# Tuning a nanobody against an ABM domain protein

The target is an ABM domain-containing protein from Alphaproteobacteria: MYARIAEFQSTSKVNCDMIIAFFQNVMIPRNIKNGQLSCEVYRVSETTGFVISSFKNKADATKVMKIMADELNEVKGNTKIKLIEGERIFRIDQ

The starting binder is a nanobody: QVQLVESGGGLVQAGGSLRLSCTASGRTDGGLLTAWFRQAPGKERDRVSAIDVGGDFTWYHDSVKGRFTISRDNAKNTVYLQMNSLKPEDTAVYYCAALVKDEKRHPRLRFYWGQGTQVTVSS

Folding the sequences together gives this model.
Amino acid sequence: MYARIAEFQSTSKVNCDMIIAFFQNVMIPRNIKNGQLSCEVYRVSETTGFVISSFKNKADATKVMKIMADELNEVKGNTKIKLIEGERIFRIDQ
Amino acid sequence: QVQLVESGGGLVQAGGSLRLSCTASGRTDGGLLTAWFRQAPGKERDRVSAIDVGGDFTWYHDSVKGRFTISRDNAKNTVYLQMNSLKPEDTAVYYCAALVKDEKRHPRLRFYWGQGTQVTVSS
Repeated sequence: MYARIAEFQSTSKVNCDMIIAFFQNVMIPRNIKNGQLSCEVYRVSETTGFVISSFKNKADATKVMKIMADELNEVKGNTKIKLIEGERIFRIDQ
Repeated sequence: QVQLVESGGGLVQAGGSLRLSCTASGRTDGGLLTAWFRQAPGKERDRVSAIDVGGDFTWYHDSVKGRFTISRDNAKNTVYLQMNSLKPEDTAVYYCAALVKDEKRHPRLRFYWGQGTQVTVSS
């Protein structure tokens, strides 16, 4: 299991809402069809949030990144994006 | 360029219904999604609902879930917002916005806005 966290910060509330709409309605559904296992979007403030993406392995995460790389570059004009990713080394459920 | 025109706003009593329309014209062949926003007096513009170009994925703000329905008619280049069980707090100017991909521009992803339509819900 492999995860990517994308932190985002937009220049305004309206831009943040637009980017979230793009994630929810366009980017995430396509990524799920192309091998992403799950996606969760979290709102932190009017201008900030983060996305947690899960994949079976690093290869699938890399494949999905290639599919969305150009779009991610397009959104950086209005939104700062910081990515971290890694292997799952522990899980416990209630 | 894409032009968006909203219609269907007006005055309605609480509990009533309205249907908003957003009609797109111009270079619409790269459309990706349409979203409804609203702006109440003294407040920032908030996202209300969104629909992708295929009509497969919809989103609603929690304050309107179960009351509002977004839909599209691609033959007419029109997106609808059916607003039921209206409340005074739904009073706002409603704007549509469209995300369009134009391969010949930078940035290639652009949002276009309509001019807005007033919705007033009286108690």

Numbering is sequential along each chain, with no antibody scheme. All structures and binding outcomes here are computed predictions, not measurements.

The site is mostly helical. Initially, binder L33, L99, L109, F111 and W113 cover a hydrophobic patch formed by target V14, M18, A21, F22 and V26. CDR2 lies by target Q24, N25 and P29, CDR3 reaches the acidic D70 and E74, and framework D46 pairs with target K13. Each design is compared with the template, the best design up to that point.

## 1. L32->R/L99->F/P107->L

What happens when CDR1 gains a charge and CDR3 gains bulk?

Result: The design ranks lower. In the template, binder L99 rests on target F22, L32 grazes F22 and V26, and P107 grazes E74. Arginine may suit that hydrophobic patch poorly, but the variant has no reliable pose to show this.

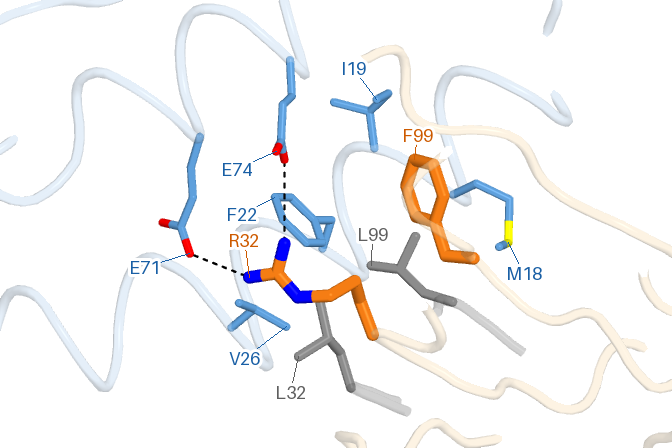
L32->R/L99->F near target M18, F22 and V26, with old side chains gray, new ones orange and target residues blue. In every panel, a dashed line is a polar contact in that particular model; some don't hold up in repeat predictions, and the text doesn't count them.

## 2. A50->F/D52->L/L109->I

How does a more hydrophobic CDR2 fare, together with a leucine isomer in CDR3?

Result: A large loss is predicted. Binder A50 and D52 start beside the polar target N25, and L109 against F22 and E74. The new side chains cannot hydrogen bond with N25, though an uncertain pose leaves the cause open.

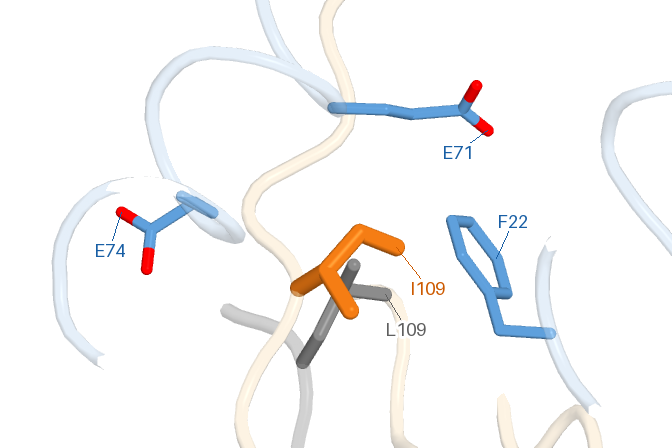
L109->I beside target F22, E71 and E74.

## 3. L33->Y/F57->I/L99->E/R108->S

What follows from changing all three loops at once?

Result: This is expected to reduce affinity sharply. Binder L33 and L99 both contact target F22, F57 lies on P29, and R108 forms salt bridges with D70 and E74. Burying an acid or removing those bridges could be costly, but no dependable pose emerges.

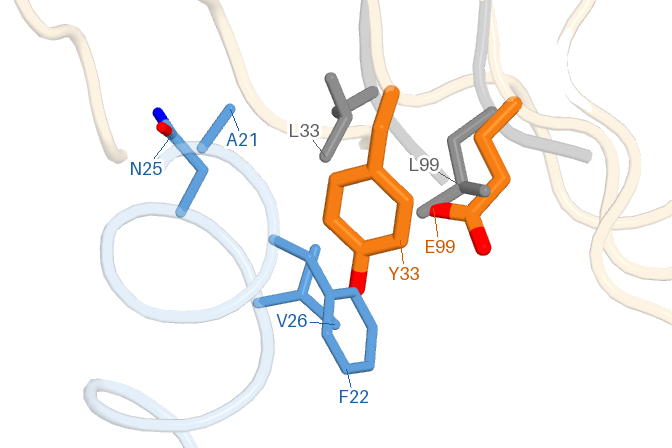
L33->Y/L99->E, laid onto the earlier design's pose, near target A21, F22, N25 and V26.

## 4. F57->W/R108->P/L109->P

What do a larger CDR2 ring and consecutive CDR3 prolines do?

Result: The design ranks far lower, and its placement is uncertain. Binder R108 and L109 normally engage target E74, while F57 covers P29. Proline restricts the backbone and lacks an amide hydrogen, so the pair may distort CDR3.

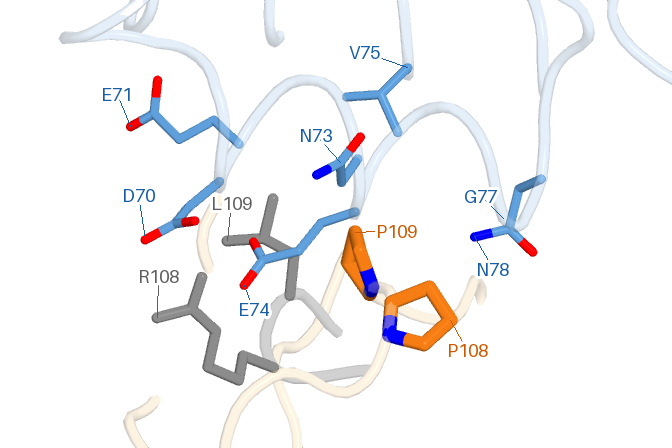
R108->P/L109->P near target D70, E74, V75 and N78.

## 5. L32->Y/L99->I/K101->R

How does an aromatic in CDR1 combine with two conservative CDR3 substitutions?

Result: A gain is predicted, and this becomes the template. Binder Y32 packs against target F22 and V26, which leucine only brushed. I99 reaches M18 as well as F22, and binder F37 and A97 also settle onto M18. Position 101 makes no lasting contact before or after. Fuller coverage of the hydrophobic patch probably helps, though no substitution is isolated.

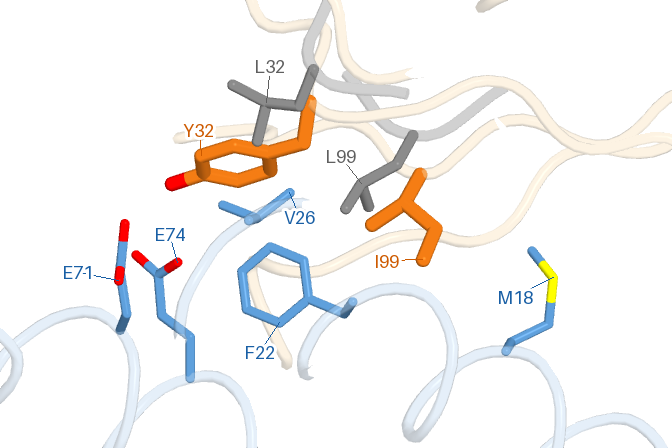
L32->Y/L99->I beside target M18, F22 and V26.

## 6. G54->E/F57->S

What if CDR2 takes on an acid and exchanges a ring for a hydroxyl?

Result: The design ranks higher, and both substitutions carry forward. Binder F57 lay on target P29 and bonded to N25 through its backbone. S57 sits against N25 and hydrogen bonds through its side chain, a plausible fit for an amide. Position 54 stays clear of the target.

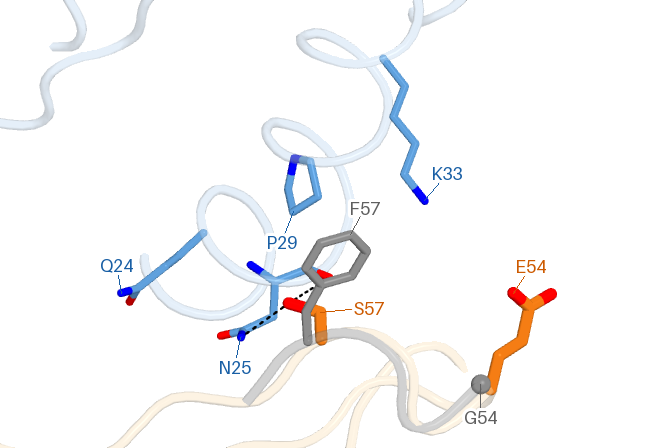
G54->E/F57->S near target Q24, N25, P29 and K33.

## 7. A97->G/R101->I

What comes of removing a methyl group and a positive charge from CDR3?

Result: The predicted loss is large. In the current template, binder R101 forms salt bridges with target D70 and E74, and I101 loses both. G97 also retains little of alanine's contact with target M18. Either change could contribute.

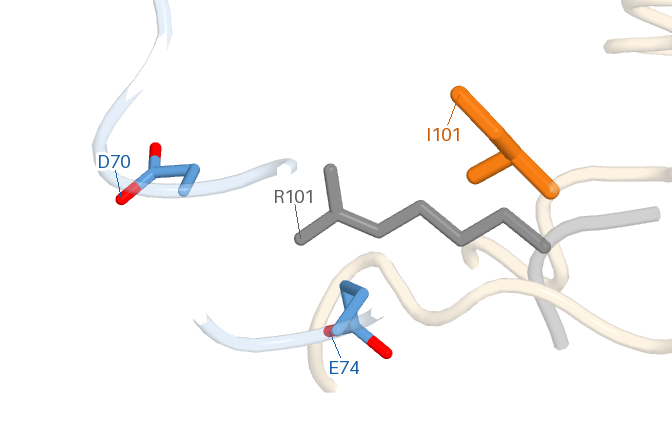
R101->I beside target D70 and E74.

## 8. Y32->M/L33->F/I99->Y/R101->S

How does the design respond when its aromatic rings are redistributed and an arginine becomes serine?

Result: It ranks far lower, with no trustworthy pose. The substitutions remove the binder Y32 hydroxyl and R101 charge, both of which engage target E74. Rings at 33 and 99 may also crowd the surface from target M18 to V26.

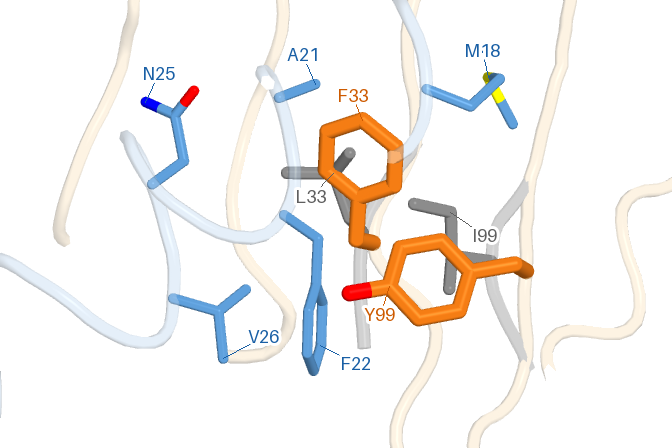
L33->F/I99->Y, laid onto the earlier design's pose, near target M18, F22 and V26.

## 9. P107->K

What happens when lysine replaces a CDR3 proline?

Result: The substitution is expected to enhance affinity and joins the template. Binder P107 lay against target G77 and N78, whereas K107 only skims N73, E74 and G77. The new contacts come from other binder residues: the H106 backbone bonds to target N73, and H106 and Y32 press against E74. Removing proline may let the loop settle differently.

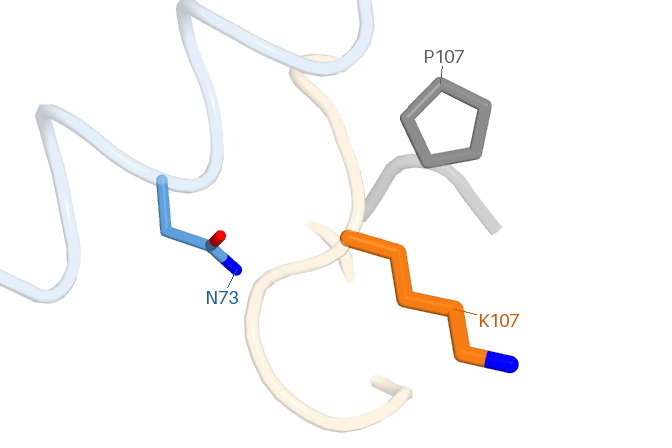
P107->K near target N73, with the old binder laid onto the new pose.

## 10. A50->G/S57->Q/W59->N/L109->R

What does a more polar set of side chains across CDR2 and CDR3 achieve?

Result: The design falls far below the template. Binder R109 gains a salt bridge with target E74 but gives up leucine's contact with V75 and backbone bonds to E74 and N78. Binder Y32 loses E74 too. G50 still grazes target N25, and N59 bonds to it while Q57 lets go. The new polar contacts apparently cannot offset the losses.

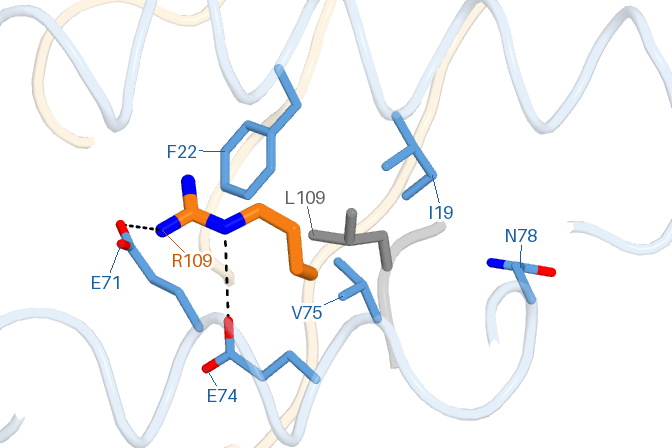
L109->R among target F22, E74, V75 and N78.

## 11. L33->I/D102->Y/R108->Y

How do two CDR3 tyrosines and a CDR1 isoleucine compare?

Result: A steep loss is predicted. Binder L33 spans target A21, N25 and V26, but I33, branching closer to the backbone, reaches only A21. Y102 loses the backbone bond that D102 made with target E74, and Y108 keeps G77 but not N78. Both loops seem to fit less closely.

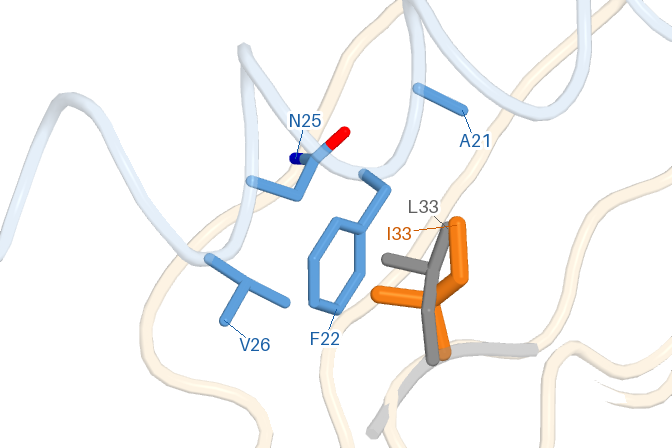
L33->I beside target A21, F22, N25 and V26.

## 12. Y32->W/A50->L/L109->M

What if three positions receive larger or longer hydrophobic side chains?

Result: The design ranks much lower and cannot be placed with confidence. Binder Y32 and L109 both contact target F22 and E74, while A50 lies near N25. The replacements may not fit these spaces, and W32 lacks the hydroxyl that bonds to E74.

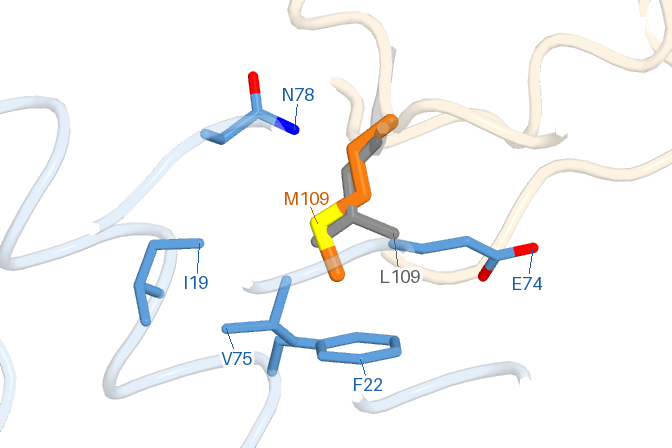
L109->M near target I19, F22, V75 and N78.

## 13. L33->E

What does a single acid in CDR1 do?

Result: It is expected to reduce affinity greatly. Binder E33 keeps target A21 and adds a hydrogen bond to N25, but loses V26, while binder S57 loses its own bond to N25. This isolated substitution suggests that leucine's nonpolar fit is worth more here than a hydrogen bond.

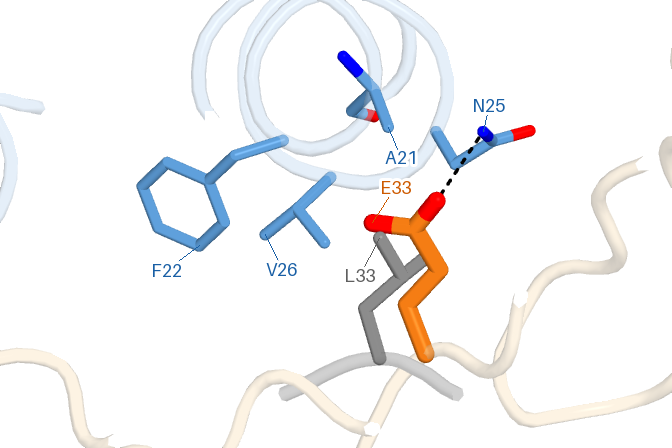
L33->E beside target A21, F22, N25 and V26.

## 14. R101->I/R105->F

How does CDR3 fare with two arginines made hydrophobic?

Result: The ranking drops a long way. In this template, binder R101 and R105 only graze target E74 and N73, respectively. I101 now rests on E74 and F105 makes no steady contact, while binder H106 loses its hold on N73 and E74. That shift, or less positive charge near the target's acids, may explain the drop.

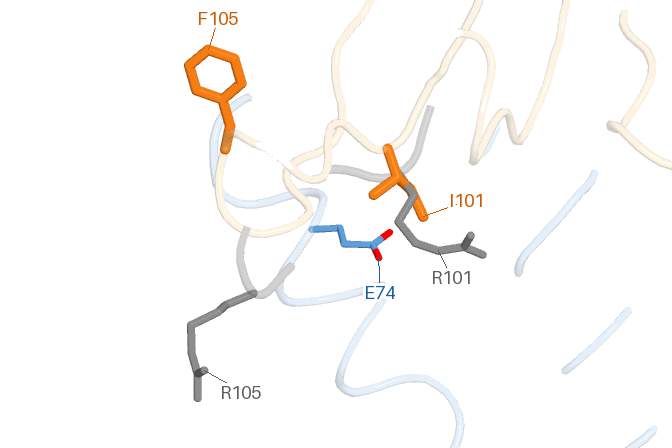
R101->I/R105->F near target E74.

## 15. L33->F/A97->I/H106->F/F111->W

What is the effect of enlarging four contact residues?

Result: A large loss is predicted, with no credible pose. Binder A97 and F111 already meet target M18, and L33 meets V26, so extra bulk may crowd the patch. F106 also cannot make histidine's hydrogen bonds to target D70 and E74.

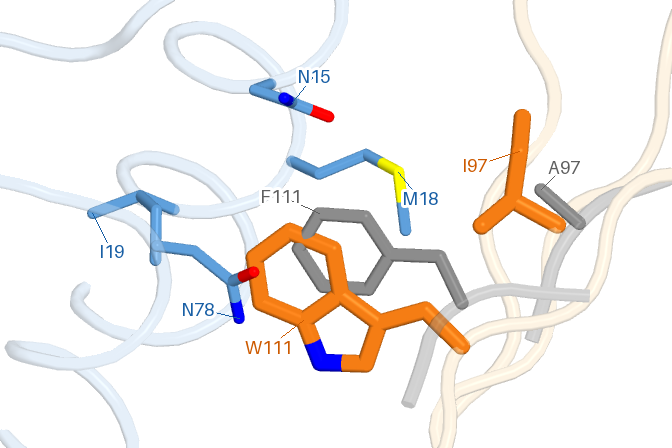
A97->I/F111->W near target N15, M18 and I19.

## 16. S57->Q/R108->K

What changes with two substitutions that preserve polarity and charge?

Result: The design ranks lower. Binder Q57 touches target N25 and P29 but lacks serine's hydrogen bond to N25. K108 keeps target G77 and loses N78, and binder H106 loses its backbone bond to N73. Side-chain length and shape seem to matter even between similar residues.

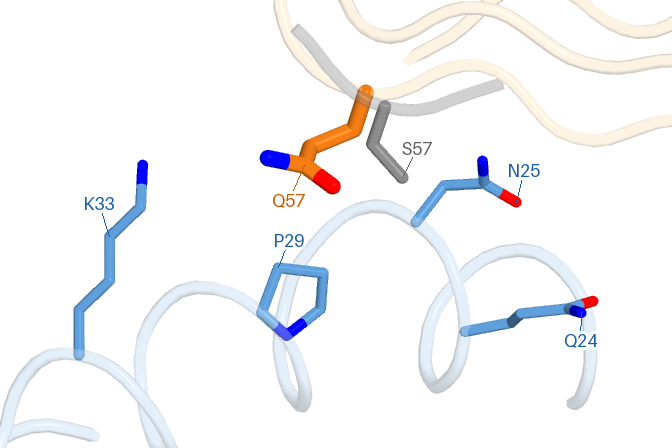
S57->Q near target Q24, N25 and P29.

## 17. R108->D/F111->I

What follows from reversing a charge and removing a ring in CDR3?

Result: Predicted affinity falls sharply. Binder I111 keeps target N15 and M18 but misses I19, which phenylalanine reached. D108 loses arginine's packing on target G77 and N78 and puts an acid near E74. Repulsion may explain why binder H106 and L109 also lose backbone bonds.

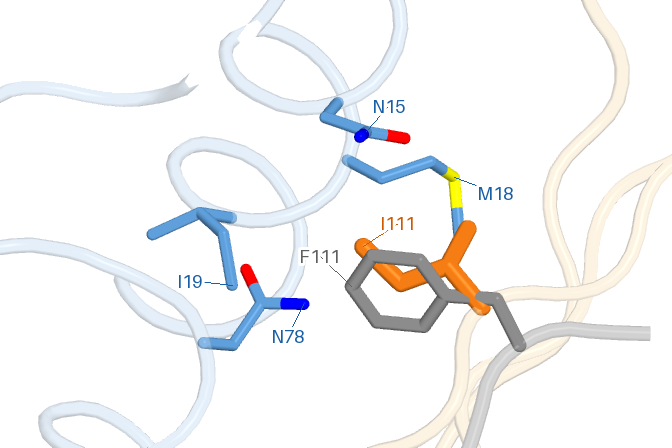
F111->I beside target N15, M18 and I19.

## 18. I99->D

How does aspartate behave at this CDR3 position?

Result: The design ranks far lower. Binder I99 packs against target M18 and F22, which D99 scarcely reaches. A short, charged side chain probably covers them poorly and is costly to remove from water. Farther along the loop, binder H106 loses contacts with target N73 and E74.

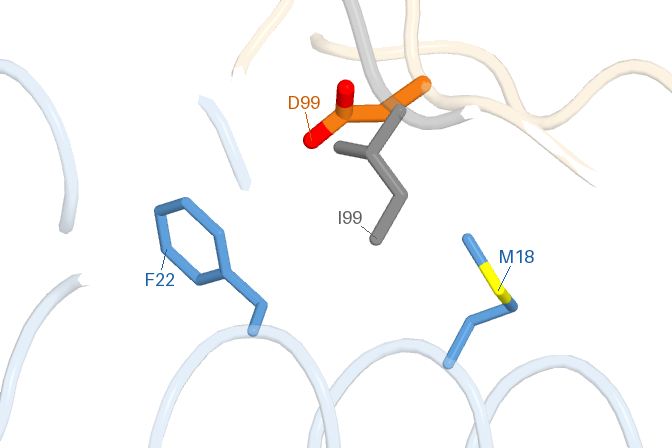
I99->D beside target M18 and F22.

## 19. G30->T/D52->N/V100->A/R105->G

What happens when an acid becomes an amide, alongside three other loop substitutions?

Result: A gain is predicted, and all four are kept. Binder D52 only brushed target N25, whereas N52, which can donate a hydrogen bond, bonds to its backbone. The binder T58 backbone also bonds to N25, and D56 forms a salt bridge with target K33. T30, A100 and G105 make no steady contact. CDR2 probably contributes, but the credit cannot be divided.

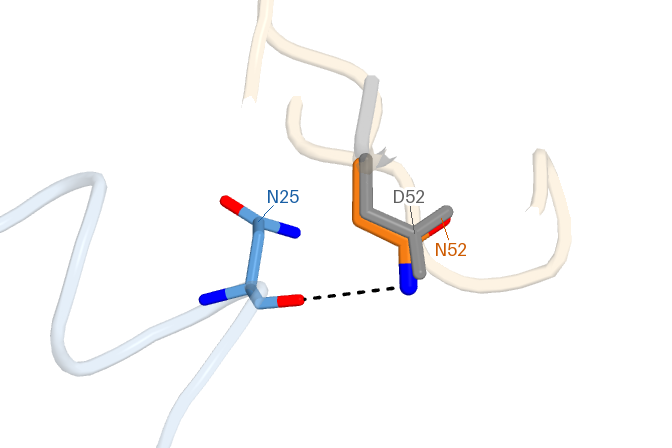
D52->N beside target N25.

## What this target wants from a binder

Design 19 is the best overall, ranking far above the start with a confidently predicted interface. It combines the substitutions of designs 5, 6, 9 and 19.

Its sequence is: QVQLVESGGGLVQAGGSLRLSCTASGRTDTGYLTAWFRQAPGKERDRVSAINVEGDSTWYHDSVKGRFTISRDNAKNTVYLQMNSLKPEDTAVYYCAAIARDEKGHKRLRFYWGQGTQVTVSS

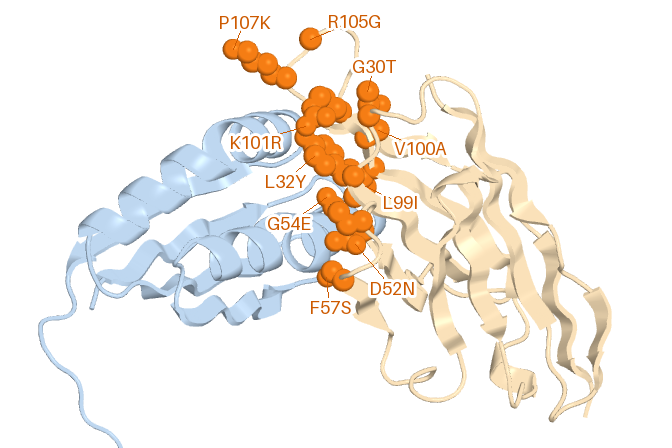
The whole final complex, with the target pale blue, the binder pale orange and side chains that differ from the start as orange spheres.

The predictions favor close hydrophobic coverage of target M18, F22 and V26. Binder L33, I99 and L109 supply aliphatic side chains, A97 a small one, and Y32 and F111 rings, with Y32 also bonding to target E74. Framework F37 and W113 extend that cover, while D46 and R47 engage target K13 and Q24.

Around target N25, they favor compact hydrogen-bonding residues, binder N52 and S57, with D56 pairing with target K33. Near the target's acidic D70 and E74, they favor lysine over proline at binder 107, and the leading designs retain R101 and R108.

The clearest things to avoid are acids at binder 33 and 99, each a large predicted loss on its own. Larger rings on the hydrophobic patch, glutamine at 57, and prolines or an acid around 108 also accompany predicted losses, though only in combination with other substitutions.